Nanobody mutants against Incilarin A: the Leu24–Phe54 surface

The surface patch of Incilarin A considered here, a protein from the abalone Haliotis, sets a mixed chemical problem. Greasy side chains lie close to acidic ones, an arginine and a glycine-rich loop with exposed backbone. A binder has to cover the greasy part without stranding the polar groups around it. The binder is a nanobody, a single antibody domain that makes contact mainly through three loops, CDR1, CDR2 and CDR3. Every structure and every outcome on this page is computed; none has been measured.

Target, possibly one domain of the full protein: MKYIVLIEIYIVYLSRAQVFGDCLDEWTSYAGSCYALVDAPETWAGAAEICERFGGYLVEITSSDENDFVKRFVKARGNANVWTGGSDLLSAGHWRWLYSRDIITYFEWASGEPEMVSTDRCIQLWSEKAFSWDDTPCDDENAFVCETGTDGPDIVG
Starting nanobody: QVQLVETGGGLVQPGGSLKLSCAASGSISSFWAMGWYRQAPGKQRELVATMTYTGRINSEDSVKGRFTISRDNAKNTVYLQMNSLKPEDTAVYYCNAARLSSSISEYWGQGTQVTVSS

Structure prediction before any mutation:
């Protein structure tokens, strides 16, 4: 009796830890990360600061699988243009992710993008081009996606 | 509606300690980010420390090692333990609670005065 109950409690505990990292309410889980779309227009820097306040960062799309998910995620939630965490602010024409500081190696530029770089540019998902990527002035105001990694199950309260 | 009530402010000598408390009431959920901002006379309101529901902390460099933020999610309460207080810490301290979904919802307390002088 006691051992059977302990085994069941242990199995339930392991199943929660193994199946999903916990995302906060209203955040969507995908492949070890949590995502939230904020449908409030912000500059790129403003959007980044908002994500940071909630323990996250502007979305960093590092694979075709993640890109497909993020496009479906934002398309299901509206047709506004959406900031990612990508920019060439440190060196024009050289694209980096803000949070990881990694050089961007996976891209899905819309046809004809990126434009000739002569000003600070940030990467948006362009709704009119099926949310393919576009460079645009970082002072434009867009909706945005925050991402955070799951640190395993955090049980509070 | 969310209401935030700060307590624990006051007058303290340099090197002293204070503990601020902020209790949230109303329609608040467990995933709110909560924390403290401060505003000295003639200055912009600035971050002191915030904590997400999962315990991630964002804090100003000048208070690291001296101020400790904690929260009790069962009571919807956030605390700021302030040690080794300096005259430059003198400000009105404001509690903030915010959540992120399709938009940002945030609320502010009325503020509590902290004065550090001999």
């Amino acid at each position: 009796m006691k051992y059977i109950v302990l085994i069941e409690i242990y199995i339930v505990y392991l199943s929660r830890a193994q199946v999903f990292g916990d995302c906060l309410d209203e955040w969507t889980s995908y492949a070890g990360s949590c995502y939230a779309l904020v449908d409030a227009p912000e500059t790129w820097a403003g959007a980044a600061e908002i994500c940071e306040r909630f323990g996250g960062y502007l979305v960093e799309i590092t694979s075709s699988d993640e890109n497909d998910f993020v496009k479906r995620f934002v398309k299901a939630r509206g047709n506004a243009n959406v900031w990612t965490g990508g920019s060439d602010l440190l060196s024009a024409g050289h694209w980096r992710w803000l949070y990881s500081r990694d050089i961007i190696t996976y891209f899905e530029w819309a046809s004809g993008e990126p434009e000739m770089v002569s000003t600070d540019r940030c990467i948006q998902l362009w709704s009119e081009k099926a949310f393919s990527w576009d460079d645009t002035p970082c002072d434009d105001e867009n909706a945005f996606v925050c991402e955070t990694g799951t640190d395993g199950p955090d049980i509070v309260g | 509606q969310v209401q935030l009530v700060e307590t624990g402010g006051g007058l303290v000598q340099p090197g002293g300690s204070l503990k601020l408390s902020c209790a949230a009431s109303g329609s608040i959920s467990s995933f709110w980010a909560m924390g403290w901002y401060r505003q000295a006379p003639g200055k912009q309101r600035e971050l002191v420390a915030t904590m997400t529901y999962t315990g991630r902390i964002n804090s100003e460099d000048s208070v690291k090692g001296r101020f400790t933020i904690s929260r009790d999610n069962a009571k919807n309460t956030v605390y700021l333990q302030m040690n080794s207080l300096k005259p430059e810490d003198t400000a009105v301290y404001y509690c903030n609670a915010a959540r992120l979904s399709s938009s940002i919802s945030e609320y502010w307390g009325q503020g509590t005065q902290v004065t550090v002088s001999s």

Numbering is sequential along each chain, not an antibody scheme. On the target, Leu24, Trp27, Leu37, Val38, Ile50 and Phe54 supply the greasy surface, Asp25, Glu26, Asp39 and Glu52 the acids, and Gly55 and Gly56 the exposed backbone. The model has no pose it trusts for the starting nanobody, so what its residues touch is unknown. Each mutant is compared with the working design, the best so far.

The first mutant carries Leu100→Tyr/Ser101→Trp, neighbors in CDR3 whose original contacts are unknown. It is predicted to bind more weakly than the starting design, which remains the working design. No trustworthy pose emerges, but two large aromatic rings side by side may simply be too bulky.

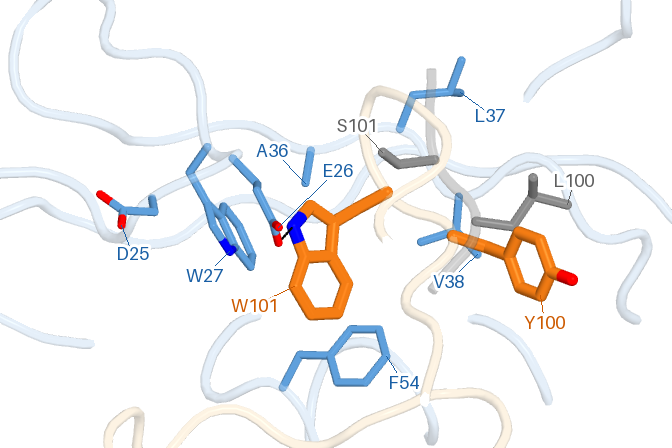
Close-up of Leu100→Tyr/Ser101→Trp, old side chains gray, new ones orange, and target residues Asp25, Glu26, Trp27, Leu37, Val38 and Phe54 among those in blue. Only one of the repeated predictions is pictured each time, with dashes for its possible hydrogen bonds; a bond that most other predictions lack is treated as absent in the text.

Three CDR3 positions change in Ala98→Leu/Leu100→Phe/Ile104→Phe, again with no reliable contacts known beforehand. Predicted affinity falls, and the working design stays as it was. The pose is still uncertain; all three replacements are larger, so crowding is a possible cause, though the mutant cannot say at which position.

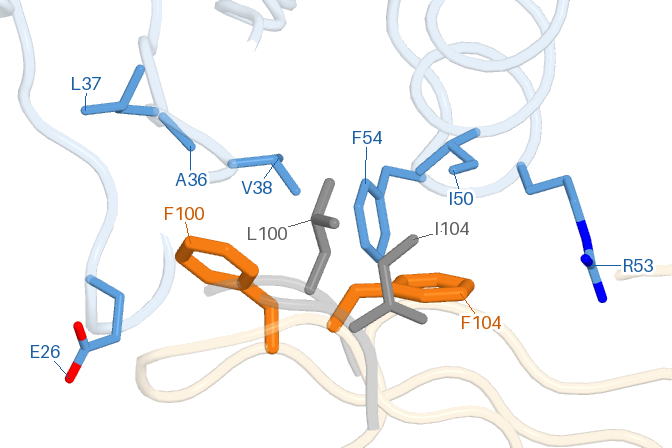
Close-up of Leu100→Phe/Ile104→Phe with target residues Glu26, Leu37, Val38, Ile50, Arg53 and Phe54.

Tyr53→Phe is a single mutation in CDR2 that removes one hydroxyl and keeps the ring. What Tyr53 touches is not established. The calculation puts the mutant level with the working design, which is kept. Without a dependable pose, the modest inference is that the hydroxyl contributes little.

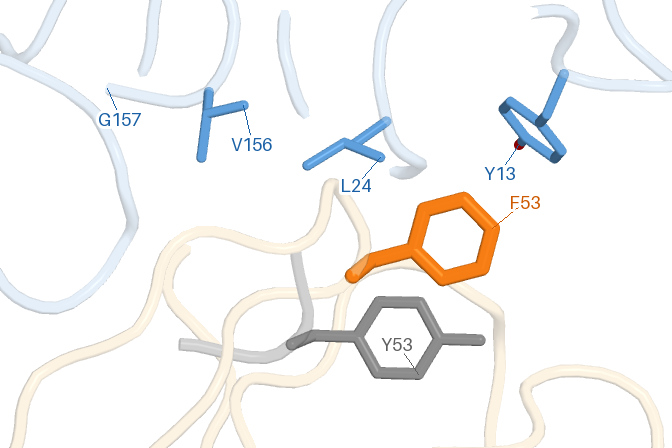
Close-up of Tyr53→Phe with target residues Tyr13, Leu24, Val156 and Gly157.

Ala33→Gly/Arg56→Ser/Ala98→Pro touches all three loops: CDR1, CDR2 and CDR3 in turn. The old contacts are unknown. This mutant is disfavored by the calculation and is not carried forward. Contacts remain unresolved; losing the long, charged Arg56 could matter, but the three mutations are not separated.

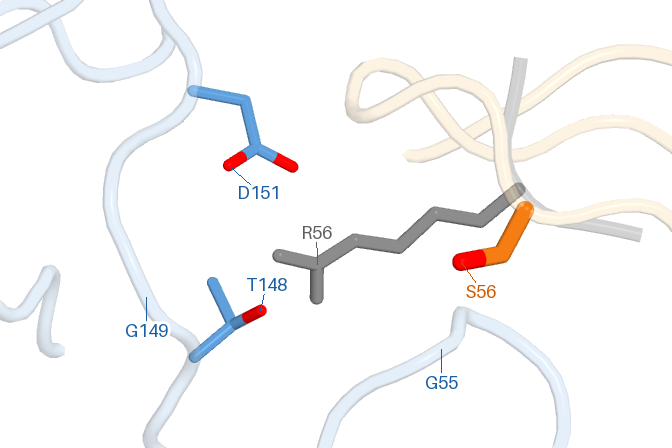
Close-up of Arg56→Ser with target residues Gly55, Thr148, Gly149 and Asp151.

In Ala98→Tyr/Ile104→Gln, one CDR3 position gains a large ring and another trades a greasy side chain for a polar one. Neither original residue has a known partner. The result is a predicted loss, so the working design is unchanged. The model offers no firm pose to explain it, but a polar amide is a doubtful replacement for isoleucine if that side chain faces greasy surface.

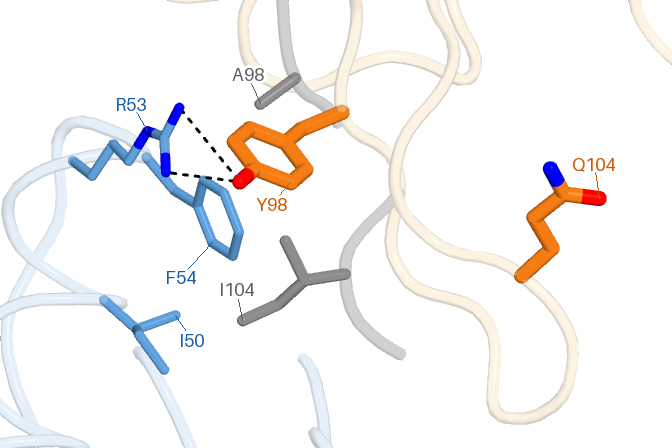
Close-up of Ala98→Tyr/Ile104→Gln with target residues Ile50, Arg53 and Phe54.

Thr54→Lys/Leu100→Tyr pairs a new positive charge in CDR2 with an aromatic ring in CDR3. Contacts before the change are undetermined. Predicted affinity decreases, and the mutant is set aside. They are undetermined afterwards too; the bulk of Tyr100 is one possible reason, with the effect of Lys54 left open.

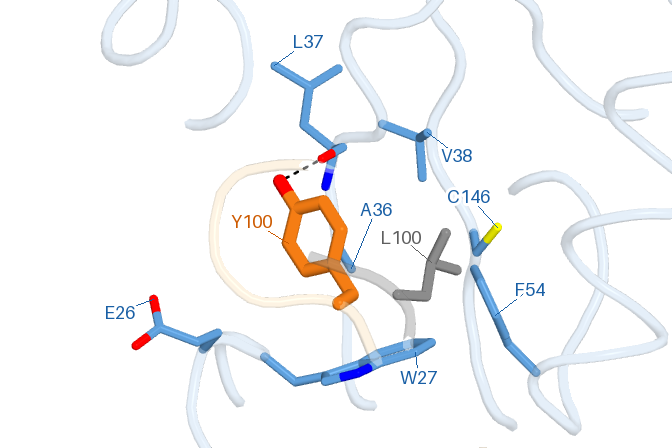
Close-up of Leu100→Tyr with target residues Glu26, Trp27, Leu37, Val38, Phe54 and Cys146.

Tyr53→Asn/Arg99→Gln shortens a CDR2 side chain and a CDR3 side chain, both without assigned contacts. The mutant is predicted to bind more weakly, leaving the working design in place. No convincing pose is available. Asn53 lacks the aromatic ring that Phe53 retained, which may be part of the cause.

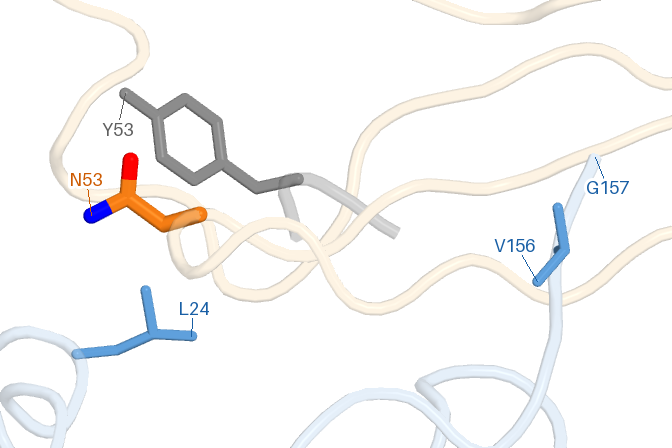
Close-up of Tyr53→Asn with target residues Leu24, Val156 and Gly157.

Arg99→Ala, alone, cuts a long CDR3 side chain down to a methyl group. The partners of Arg99 are not known at this point. The calculation disfavors the change, and Arg99 is retained. With the pose still unsettled, the simplest reading is that so small a side chain reaches too little of the target.

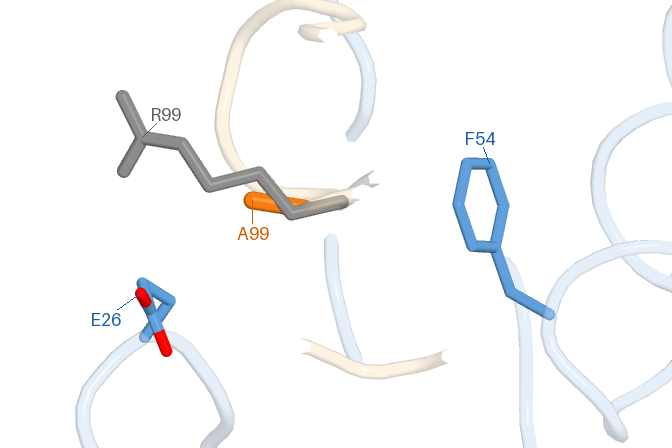
Close-up of Arg99→Ala with target residues Glu26 and Phe54.

Trp32→Met/Thr54→Asn/Ser101→Gly puts one mutation in each loop, at residues whose contacts are unknown. A large predicted gain follows, and this mutant becomes the working design. Now the pose is confident. Met32 lies against the target's Leu24, Trp27 and Phe54; Asn54 hydrogen-bonds to the backbone of Gly55 and to Thr148, and also meets Ile155; Gly101 lightly contacts Glu26, Leu37 and Val38. Flexible, greasy Met and polar Asn suit these neighbors, but the gain belongs to the trio, not to any one mutation.

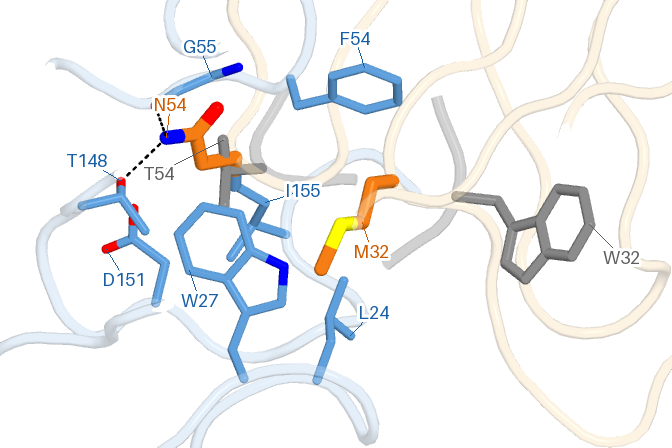
Close-up of Trp32→Met/Thr54→Asn, the earlier binder superposed, with target residues Leu24, Trp27, Phe54, Gly55, Thr148, Asp151 and Ile155.

Ala98→Gly removes a methyl group in CDR3 that sits against the target's Phe54. The mutant is favored by the calculation, a plain gain, and is carried forward. Gly98 makes only slight contact with Phe54. Less contact with a better outcome suggests that space matters more here than coverage.

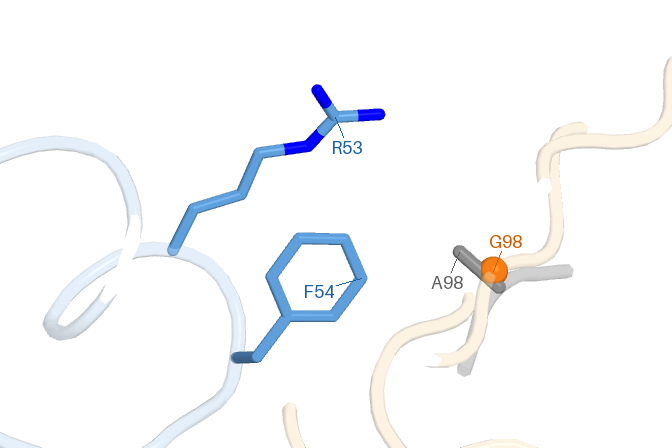
Close-up of Ala98→Gly with target residues Arg53 and Phe54.

Asn54→Tyr/Arg56→His/Gly101→Asn alters two polar CDR2 residues and one CDR3 glycine. Asn54 hydrogen-bonds to the backbone of the target's Gly55; Arg56 does so to Gly55 and Gly56; Gly101 lightly meets Glu26, Leu37 and Val38. Predicted affinity falls sharply, and the working design stands. The confident pose is gone. Losing two side chains that serve the glycine backbone is a plausible cause, though Asn101 may contribute.

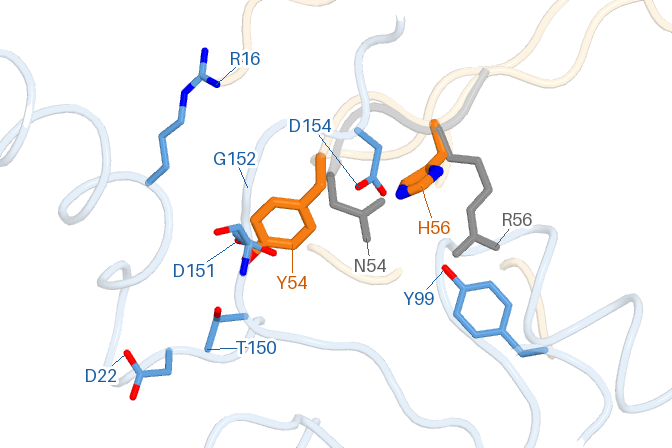
Close-up of Arg56→His/Asn54→Tyr, the mutant superposed on the earlier pose, with target residues Arg16, Asp22, Tyr99, Thr150, Asp151 and Asp154 among those drawn.

Leu100→Val/Ile104→Leu exchanges greasy CDR3 residues for greasy ones. Leu100 is in contact with the target's Trp27, Val38, Ile50, Phe54 and Cys146, and its backbone hydrogen-bonds to Trp27; Ile104 covers Ile50 and Phe54. The pair brings a large predicted loss and is dropped. Val100 keeps the backbone bond but no longer reaches Ile50 or Cys146, as its shorter side chain would suggest, while Leu104 keeps both partners. Hydrogen bonds from Ser29, Asn54 and Ser102 also disappear.

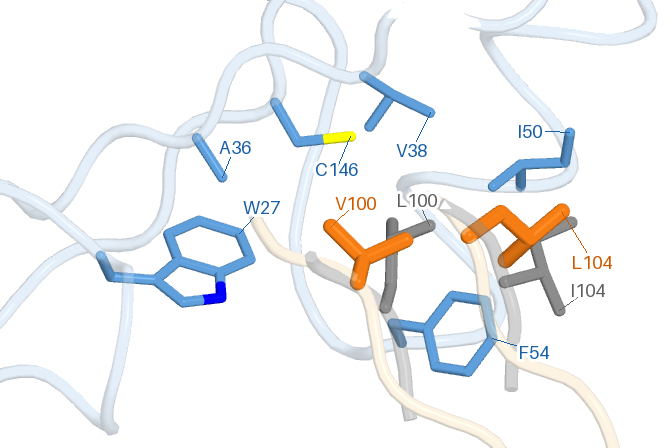
Close-up of Leu100→Val/Ile104→Leu with target residues Trp27, Val38, Ile50, Phe54 and Cys146.

Arg56→Lys/Arg99→Leu/Leu100→Tyr changes Arg56 with its bonds to the glycine backbone, Arg99 with its slight contacts to the target's Asp25 and Phe54, and the well-buried Leu100. The mutant is predicted to bind far more weakly and goes no further. No confident contacts survive. A tyrosine may be too large for the space leucine fills, but the other two mutations could share the blame.

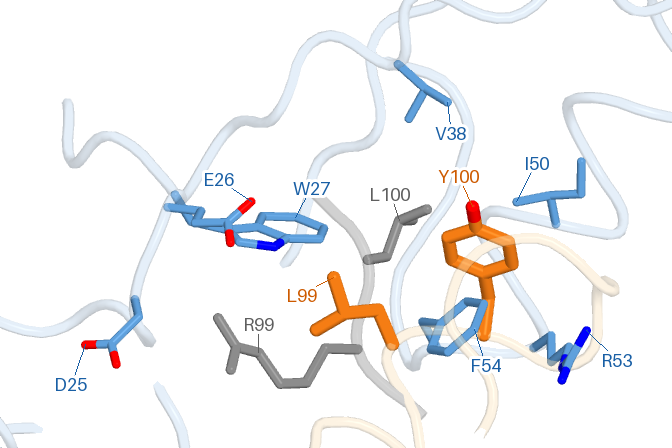
Close-up of Leu100→Tyr/Arg99→Leu, the mutant superposed on the earlier pose, with target residues Asp25, Glu26, Trp27, Val38, Ile50, Arg53 and Phe54.

Gly55→Leu/Leu100→Phe adds a side chain to the binder's own Gly55 in CDR2, which grazes the target's Asp154 and Ile155, and enlarges Leu100 among its greasy partners. Strongly disfavored by the calculation, it leaves the working design untouched. The pose loses its confidence; both mutations add bulk where the old residues already fit, so a clash is a reasonable guess.

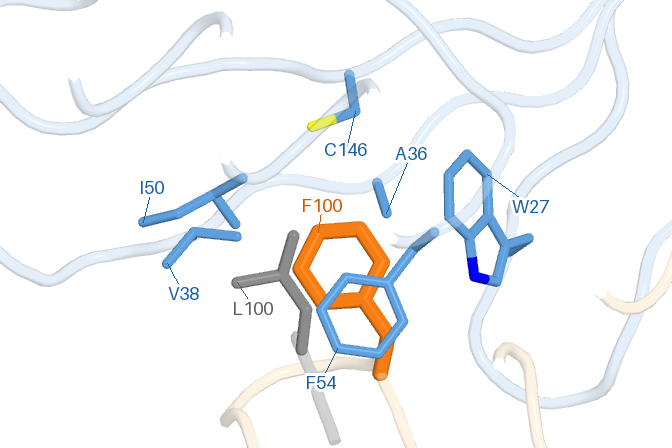
Close-up of Leu100→Phe with target residues Trp27, Val38, Ile50, Phe54 and Cys146.

Thr52→Asn/Gly101→Leu affects CDR2, where Thr52 rests on the target's Phe54 and Gly55, and CDR3, where Gly101 makes its light contacts. Predicted affinity drops by a large margin, and neither mutation is kept. Asn52 meets only Gly55, and Leu101 only Glu26. Greasy leucine against an acid is a poor match. Arg56 also loses contact with Gly55, and Ser29 its hydrogen bond to Asp25, while the binder's Glu106 gains contact with Arg53.

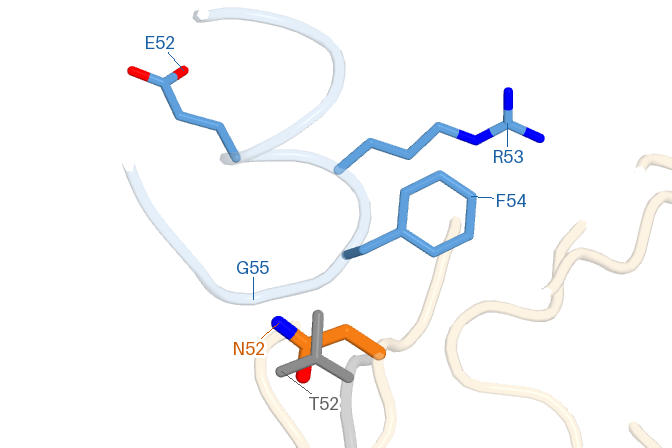
Close-up of Thr52→Asn with target residues Glu52, Arg53, Phe54 and Gly55.

Tyr53→Phe/Arg99→Tyr changes CDR2 Tyr53, which lies on the target's Leu24, and CDR3 Arg99, which lightly touches Asp25 and Phe54. A plain predicted gain makes this mutant the new working design. Phe53 covers Leu24 and Thr148; Tyr99 lightly touches Glu26 and Phe54. Greasy Phe suits Leu24, but the two mutations are not separated here. The Ser29 bond to Asp25 is lost, evidently without undoing the gain.

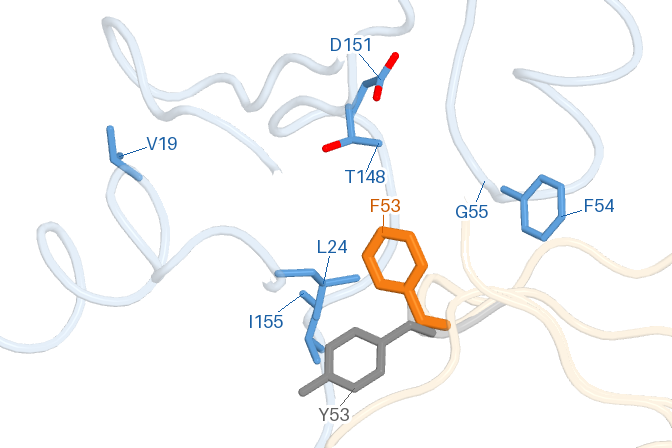
Close-up of Tyr53→Phe with target residues Val19, Leu24, Phe54, Gly55, Thr148, Asp151 and Ile155.

Met32→Ser/Tyr99→Gly strips down a CDR1 side chain that covers the target's Leu24, Trp27 and Phe54, and a CDR3 ring that lightly touches Glu26 and Phe54. The calculation gives a large predicted loss, so both original residues stay. The pose is no longer confident. Small, polar Ser cannot replace Met's greasy surface, which probably matters, though the loss of Tyr99 is mixed in.

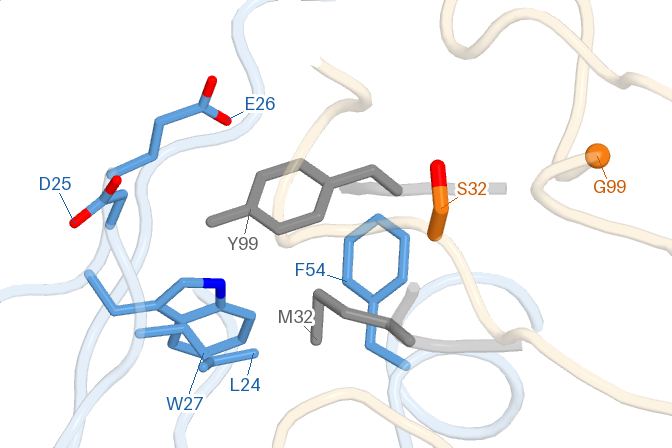
Close-up of Met32→Ser/Tyr99→Gly with target residues Leu24, Asp25, Glu26, Trp27 and Phe54.

The best design overall is therefore the one with Phe53 and Tyr99. It differs from the start by Trp32→Met, Tyr53→Phe, Thr54→Asn, Ala98→Gly, Arg99→Tyr and Ser101→Gly, and its predicted gain over the start is large.

Final nanobody: QVQLVETGGGLVQPGGSLKLSCAASGSISSFMAMGWYRQAPGKQRELVATMTFNGRINSEDSVKGRFTISRDNAKNTVYLQMNSLKPEDTAVYYCNAGYLGSSISEYWGQGTQVTVSS

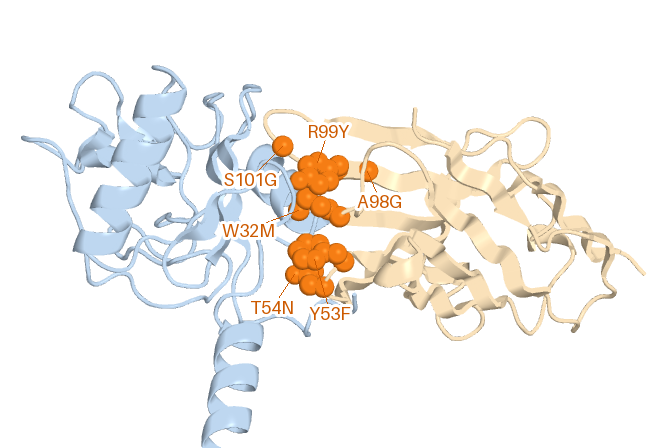
The whole final complex, target pale blue and binder pale orange, with the side chains that differ from the start as orange spheres.

What this target wants from a binder, as far as the predictions go, is a greasy center with a polar rim. Leu100 is the core: Tyr, Phe and Val all appear in disfavored mutants, always with other mutations, so a medium-sized, greasy side chain looks safest. Ile104 beside it covers Ile50 and Phe54, and Phe, Gln and Leu there also came only in losing combinations. Met32 and Phe53 extend the greasy contact to Leu24; at position 53 the ring seems worth keeping, and the hydroxyl does not.

At the rim, the predictions favor Asn54 and Arg56, whose side chains hydrogen-bond to the target's glycine backbone. Ser, His and Lys at position 56 all sit in losing mutants, so a positive charge alone may not be enough. The final model also shows Glu106 in a salt bridge with Arg53, and a backbone hydrogen bond between Ser102 and Asp39; neither residue was mutated.

Space matters too. Position 98 is predicted to prefer Gly to Ala, the one gain here that rests on a single mutation, and Leu, Pro and Tyr there all came in losing mutants. Gly101 looks best left small, though its rivals were never tested alone. Position 99 favors a sizeable side chain over Ala. The things to avoid are bulk at 98 and 101, aromatic rings at 100, and the loss of polar side chains facing the glycine loop.